Q: The target is an iron chaperone from Bifidobacterium tsurumiense, possibly one domain of it: MTENAVDAKLIEEYIAEQPEERQAILRKVHETIDAAIGQYTATMAYGMPTYRGRRNIIHFASQKHLLGIYPGSQAIVQFAEELKPYKTSKGAIQFPFDKPIPYELIGRIAKWGYGQQS

The starting binder is a 124-residue nanobody: QVQLQESGGGLEQAGDSLRLSCAASGLTVSRYLMGWFRQAPGKEREFVAYIFPRSGTTYYTNSVKGRFTISRDNAKNTVYLQMNSLKPEDTAVYYCARLTTTVIGGILVPRDYWGQGTQVTVSS

A model of the two together, with the target as the first chain:
């Protein structure tokens, strides 16, 4: 048994609860984060899919008009130049659904966060 | 005002069964992701079970699969955790939670709501 197999079912159920038009994007977000980080436990912190190593590494949330990515404040500082086009707050990044989602950037942020924890 | 009140904890012997209840007010349990968590002495709080609002699909941590069942009673606005085949390793304070994030002023604000907890102690 692997934690990733069980964790995938949890995250897939979250996605299936979201509006149908969002689900393809959210599956690709999950696939991107899963591919970018090694070992993690999936859980639901704050009602969000959460990828946890020794600590929480990254979360995502589907909201009405935006994808929220929560990599923590250090990740936002680390990627500040590339995040200039996007709205950010302490620990959170907002990606509007009506604009292209930068999956490659999300993957690099997740990989960086994983590397800080291991 | 959101309130979650757990009950049903106690001292049990290994192999026994126990049902925990989480009575909710200020929210409708079938509209939110609800869960049970537990915290054993000296350990971090860990997930035990979730029940999803739309589908009613349930998920369990590996150590409780086949032994524990999360359910809800919408008429009583209550979430349950049926714990069968109890083991000493199940000893913990058990917490009911509503897991949510909201948007305030264009900012995503994570906000989980937690009950006070109920102690479950399982002796060998």
């Amino acid at each position: 048994m692997t934690e990733n197999a069980v964790d995938a079912k949890l995250i897939e159920e979250y996605i299936a609860e979201q509006p149908e038009e969002r689900q393809a994007i959210l599956r690709k977000v999950h696939e991107t984060i899963d591919a970018a980080i090694g070992q993690y436990t999936a859980t639901m912190a704050y009602g969000m899919p959460t990828y946890r190593g020794r600590r929480n590494i990254i979360h995502f949330a589907s909201q009405k008009h935006l994808l929220g990515i929560y990599p923590g404040s250090q990740a936002i500082v680390q990627f500040a130049e590339e995040l200039k086009p996007y709205k950010t707050s302490k620990g959170a990044i907002q990606f509007p659904f009506d604009k292209p989602i930068p999956y490659e950037l999300i993957g690099r942020i997740a990989k960086w966060g994983y590397g800080q924890q291991s | 005002q959101v309130q979650l009140q757990e009950s049903g904890g106690g001292l049990e012997q290994a192999g026994d069964s126990l049902r925990l209840s989480c009575a909710a007010s200020g929210l409708t349990v079938s509209r939110y992701l609800m869960g049970w968590f537990r915290q054993a002495p000296g350990k971090e709080r860990e997930f035990v079970a979730y029940i999803f609002p739309r589908s009613g699909t349930t998920y369990y941590t590996n150590s409780v699969k086949g032994r524990f069942t999360i359910s809800r009673d919408n008429a009583k606005n209550t979430v349950y955790l049926q714990m069968n085949s109890l083991k000493p390793e199940d000893t913990a304070v058990y917490y009911c939670a509503r897991l949510t994030t909201t948007v305030i002023g264009g900012i995503l604000v994570p906000r989980d709501y937690w009950g006070q907890g109920t102690q479950v102690t399982v002796s060998s």

Where do they meet?

A: The structures and outcomes here are all computed predictions, with no experimental check. Numbering runs sequentially along each chain, not by an antibody scheme.

The binder's CDR2 loop lies against a target helix bearing Lys9, Leu10, Glu13, Tyr14 and Glu17. Beside it, binder Leu33 and Tyr50 meet target Met44. CDR3 covers target Tyr46 and Met48 and reaches Gln63, Tyr70 and Gln94. Each round makes one or more swaps in the best binder so far, the parent, and is judged against it.

Q: True or false: L99V would boost the binder's affinity for the target.

A: False; predicted affinity goes down. Leu99, in CDR3, only grazes target Met44, Tyr46 and Gly47, yet with valine the binder has no reliable placement. Such light contacts don't explain the loss, though leucine may help support the loop.

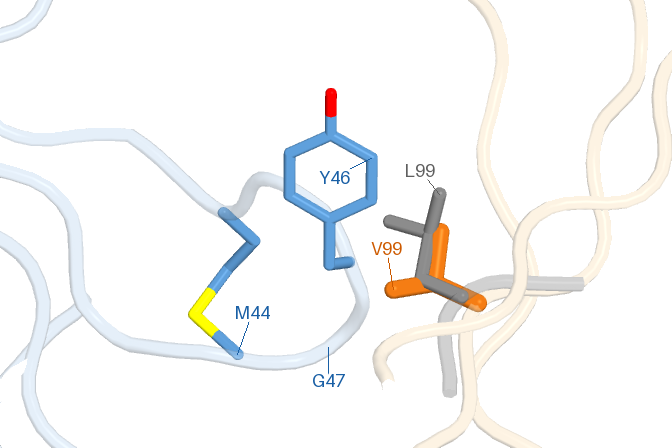
L99V near target Met44, Tyr46 and Gly47, with the old side chain gray, the new one orange and target residues blue. Only one of the repeated predictions is pictured each time, with dashes for its possible hydrogen bonds; a bond that most other predictions lack is treated as absent in the text.

Q: Any binding penalty from P110S?

A: None predicted, and no bonus either. Pro110 in CDR3 rests against target Tyr46 and Tyr70, while serine keeps only Tyr46. The proline ring seems dispensable when something small replaces it. The parent stays.

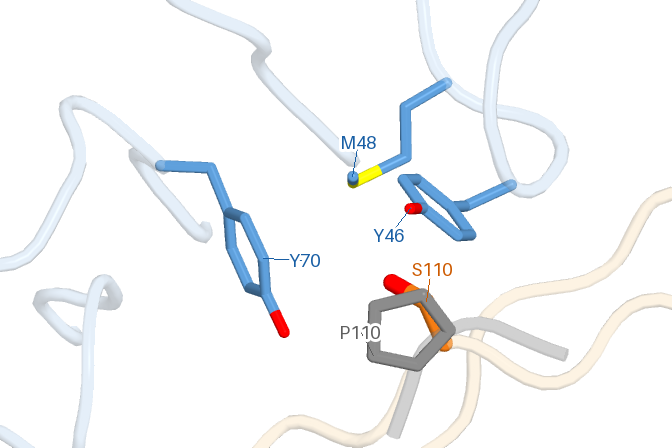
P110S beside target Tyr46, Met48 and Tyr70.

Q: If we make Y59R, G106L and P110L, do we lose affinity?

A: Yes, modelled affinity falls. Binder Tyr59 lies across target Lys9, Leu10 and Glu13, the backbone of Gly106 hydrogen-bonds to target Gln94, and Pro110 meets the target's tyrosines. The variant cannot be placed with confidence, and any of the three swaps could be responsible.

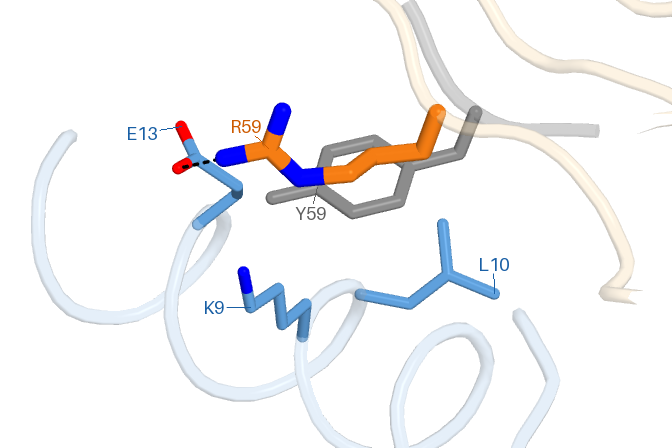
Y59R beside target Lys9, Leu10 and Glu13.

Q: Suppose P53R, Y59D and L108W are introduced. What happens to binding?

A: It is predicted to weaken, and no dependable pose emerges. In the parent, Pro53 touches target Glu17, and Leu108 fits against target Gln63 and Gly68. Tryptophan may be too bulky there, and Asp59 would put a negative charge near target Glu13, but these effects can't be separated.

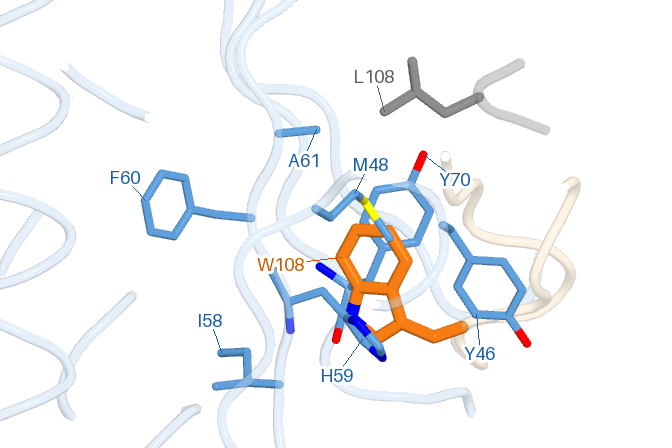
L108W, laid onto the parent's pose, near target Tyr46, Met48, His59 and Tyr70.

Q: True or false: S55G, Y59L and L108F would boost affinity.

A: False; computed affinity drops, and the pose becomes uncertain. Glycine removes the Ser55 hydroxyl that bonds to target Glu13 and Glu17. The other swaps stay hydrophobic but change shape, taking a ring away from the target helix and adding one near target Gly68. No single swap can be blamed.

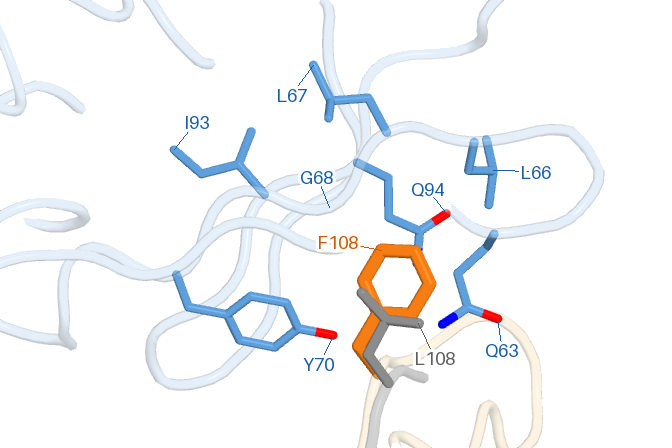
L108F among target Gln63, Leu66, Gly68, Tyr70 and Gln94.

Q: Any penalty from S55G, I104L and I107E?

A: Neither a penalty nor a bonus is predicted, so the parent stays. Gly55 gives up the hydrogen bonds to the target's glutamates and just brushes Glu17. Binder position 104 has no lasting contact with either side chain. Glu107 settles against target Ser89, which isoleucine only skims. Either the Ser55 bonds matter little or another swap offsets their loss.

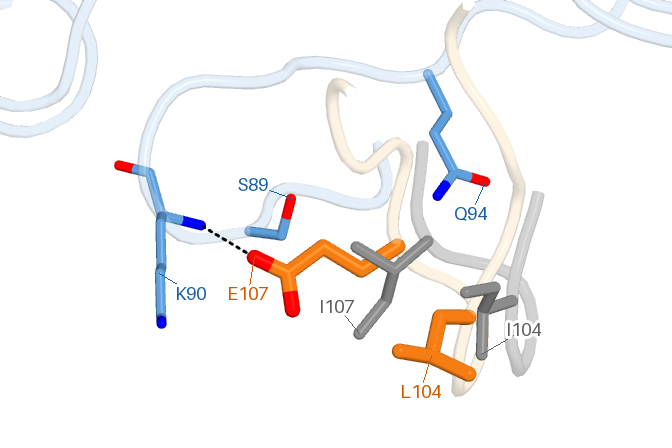
I107E and I104L, with target Ser89, Lys90 and Gln94.

Q: If we make T100A, do we lose affinity?

A: No, the prediction is that we gain it, and this becomes the parent. Threonine and alanine both make only glancing contact with target Tyr46 and Gly47, so the local contacts don't explain the gain. Elsewhere, binder Phe52 now reaches target Met44, suggesting that the smaller residue lets the surfaces settle together.

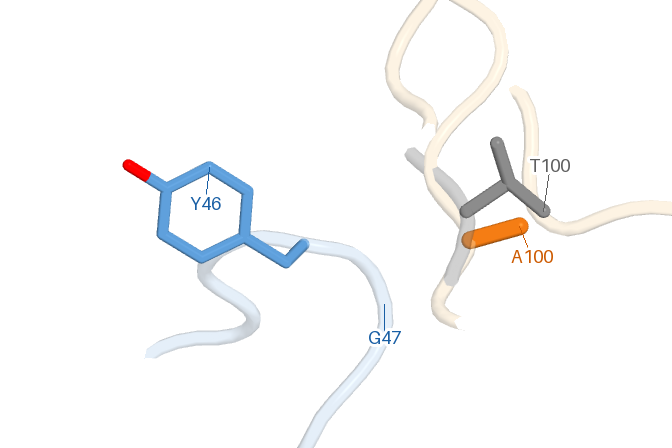
T100A beside target Tyr46 and Gly47.

Q: Suppose A100L, T101Y and L108P go in. What happens to binding?

A: It is expected to weaken. The parent's Thr101 bonds to the backbone of target Tyr46 through both its own backbone and its hydroxyl, and also bonds to target Gln63. Tyr101 trades these bonds for packing against target Tyr46, Gly47, Met48 and Ala61, plus a bond to the Ser62 backbone.

Position 108 moves from target Gln63, Gly68 and Ala92 to Met48 and Tyr70, while Leu100 remains marginal. The binder shifts, and Gly106 loses its bond to target Gln94. The new packing seems a poor substitute for the lost hydrogen bonds.

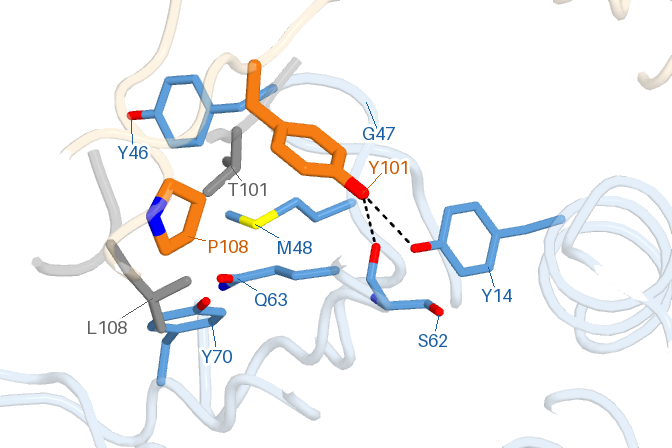
T101Y and L108P near target Tyr46, Met48, Ser62, Gln63 and Tyr70.

Q: True or false: S55G, I107P and P110R would raise affinity.

A: False; predicted affinity falls sharply. Gly55 keeps only a backbone bond to target Glu17, Pro107 leaves target Ser89, and Arg110 leaves target Tyr46. The binder repositions, gaining backbone bonds from Thr102 and Ile104 to target Gln63. However, its Tyr50 loses a bond to target Thr43, Phe52 parts from target Met44, and the Thr101 hydroxyl releases target Tyr46. Since S55G is tolerated in an earlier combination, the CDR3 swaps are the likelier causes.

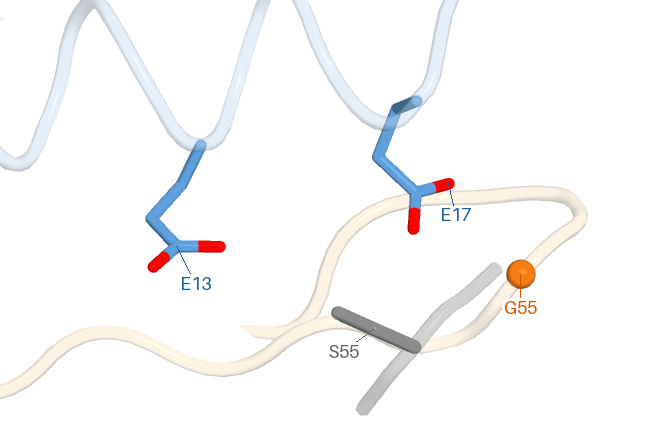
S55G beside target Glu13 and Glu17.

Q: Any binding penalty from R54Y?

A: Yes, a large predicted penalty. Binder Arg54 lies against target Glu17 and bonds to it through the backbone. Tyrosine hardly reaches that residue, and binder Phe52 loses target Met44. A flexible, positive side chain probably suits this acidic stretch better than a stiff ring.

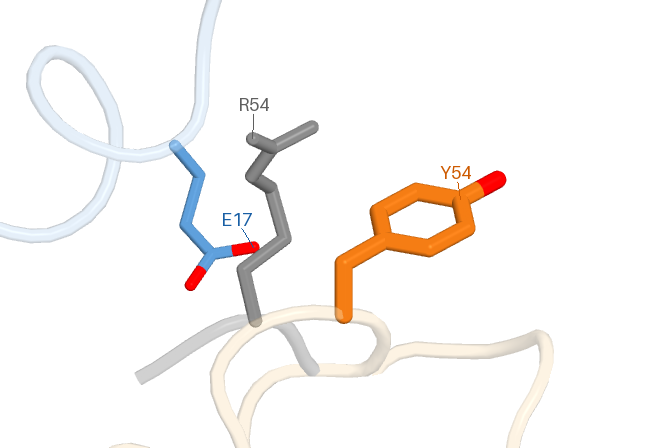
R54Y beside target Glu17.

Q: If we make R54H, T57K and D112L, do we lose affinity?

A: Yes, modelled affinity falls steeply, with no trustworthy pose. The swaps alter three contact points: Arg54 on target Glu17, Thr57 on target Glu13 and Asp112 on target Tyr46. The previous round makes the loss of arginine a suspect, but this one doesn't isolate it.

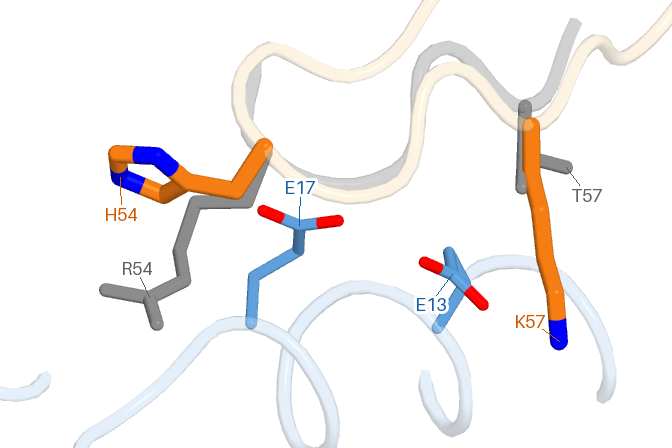
R54H and T57K near target Glu13 and Glu17.

Q: Suppose P110Y is introduced. How does binding respond?

A: It is predicted to weaken. Tyrosine still touches target Tyr46, and binder Leu108 gains target Tyr70, but Thr101 loses its packing with target Met48 and its bond to target Gln63. Given that serine is tolerated here, extra bulk may be disturbing the rest of CDR3.

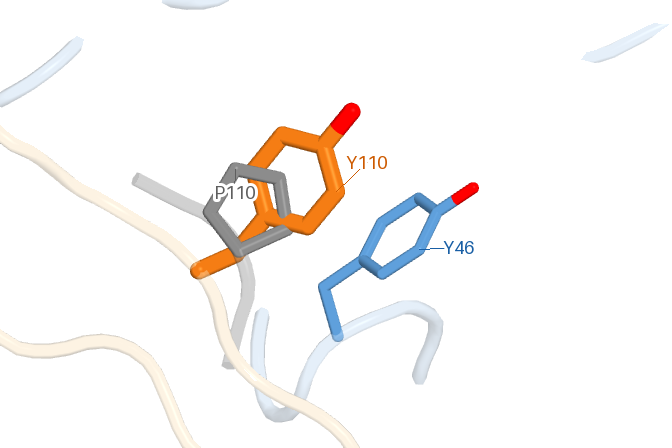
P110Y beside target Tyr46.

Q: True or false: Y59F would boost affinity.

A: True, predicted affinity goes up, and the swap joins T100A in the parent. Phenylalanine drops the hydrogen bond to the backbone of target Lys9 but keeps the ring against Lys9, Leu10 and Glu13. The ring appears to be what counts. A hydroxyl must shed water to enter an interface, and its bond may not repay that cost.

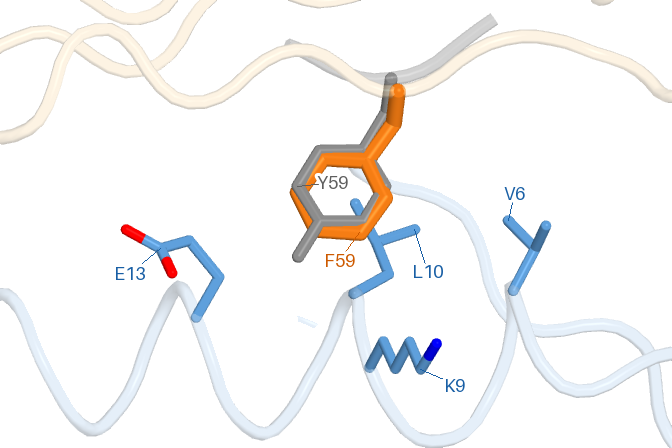
Y59F against target Val6, Lys9, Leu10 and Glu13.

Q: Any penalty from L33Y, R54G and G106Q?

A: Yes, a heavy one is predicted, and the binder's position becomes uncertain. Tyrosine may crowd the spot where Leu33, in CDR1, meets target Met44. Gly54 removes the positive side chain beside target Glu17, and Gln106 could distort the backbone that bonds to target Gln94. Their separate contributions are unknown.

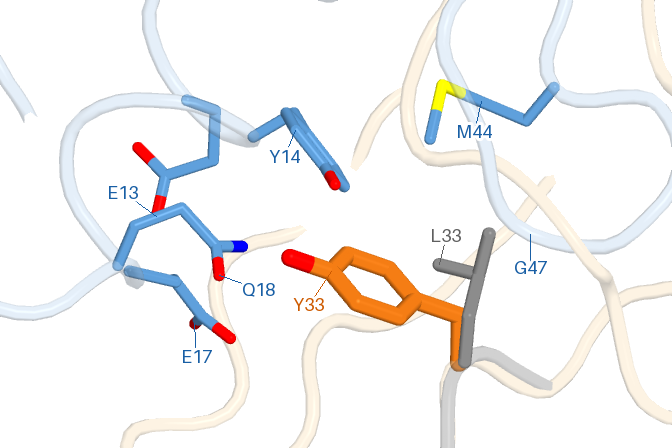
L33Y, laid onto the parent's pose, near target Tyr14, Glu17, Met44 and Gly47.

Q: If we make T57S, do we lose affinity?

A: No, computed affinity is kept. Both residues touch target Glu13 and hydrogen-bond to it, so threonine's extra methyl group seems to add little. With no gain, the parent keeps Thr57.

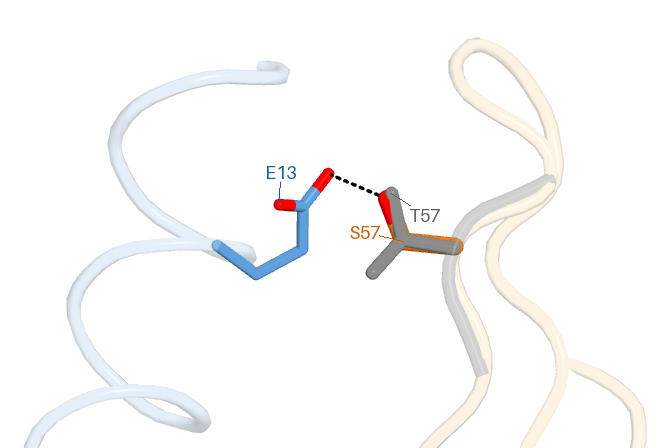
T57S beside target Glu13.

Q: Suppose R54K, S55R and T57S go in together. What happens to binding?

A: It is expected to improve, and all three swaps carry forward. Lys54 preserves the positive charge and arginine's contacts with target Glu17, and Ser57 still bonds to target Glu13. Arg55 replaces serine's side-chain hydrogen bonds with a salt bridge to Glu13 and packing along both glutamates, keeping the backbone bond to Glu17. With T57S neutral alone, the added charge is a plausible cause, though S55R isn't separated from R54K.

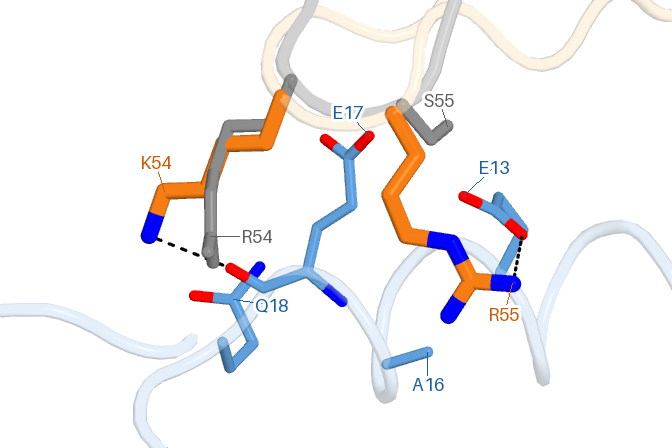
S55R and R54K near target Glu13, Ala16, Glu17 and Gln18.

Q: True or false: F52K, K54N and R55Y would boost affinity.

A: False; predicted affinity plunges, and no convincing pose remains. Binder Phe52 nestles among target Leu10, Glu13, Tyr14, Glu17 and Met44, a partly hydrophobic patch that lysine probably fills poorly. The other swaps remove both positive side chains facing the glutamates, including the one forming the salt bridge. Any of these losses could contribute.

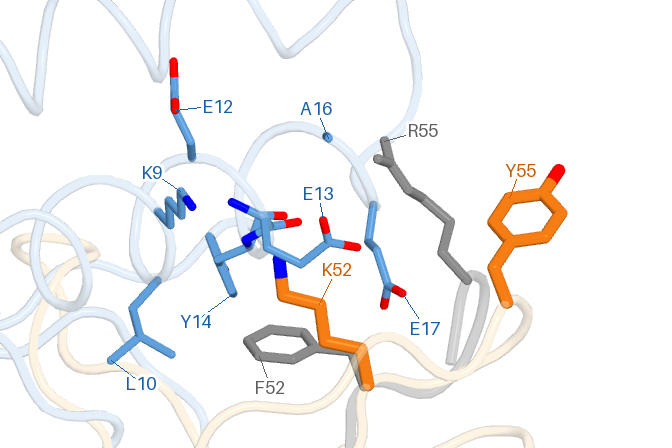
F52K and R55Y, laid onto the parent's pose, near target Leu10, Glu13, Tyr14 and Glu17.

Q: Which design comes out best?

A: The one carrying R54K, S55R, T57S, Y59F and T100A. Its predicted binding is far better than the starting binder's, with moderate confidence in the modelled interface. Its sequence is: QVQLQESGGGLEQAGDSLRLSCAASGLTVSRYLMGWFRQAPGKEREFVAYIFPKRGSTFYTNSVKGRFTISRDNAKNTVYLQMNSLKPEDTAVYYCARLATTVIGGILVPRDYWGQGTQVTVSS

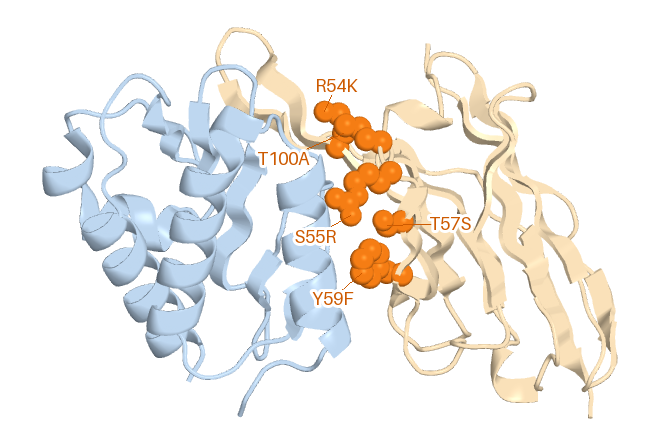
The final complex, with the target pale blue, the binder pale orange and side chains that differ from the start as orange spheres.

Q: What does this target want from a binder?

A: Along the target helix, the predictions favor aromatic packing flanked by positive charge. That means phenylalanines at binder positions 52 and 59 around target Leu10, lysine or arginine at 54, and probably arginine at 55, facing target Glu13 and Glu17. Serine or threonine serves at 57, while binder Leu33 and Tyr50 cover target Met44.

In CDR3, they favor leucine over valine at 99, alanine at 100 and a compact residue at 110. The best design also keeps Thr101 bonded to the target's Tyr46 backbone, Gly106 bonded to target Lys87 and Gln94, and Leu108 against target Gln63, Leu66, Tyr70 and Gln94.

The clearest things to avoid are tyrosine at 54 or 110 and valine at 99, since each lowers predicted binding on its own. Added bulk at 33, 101, 106 or 108, and loss of the ring at 52 or 59, also look unfavorable, but that evidence comes only from combined swaps.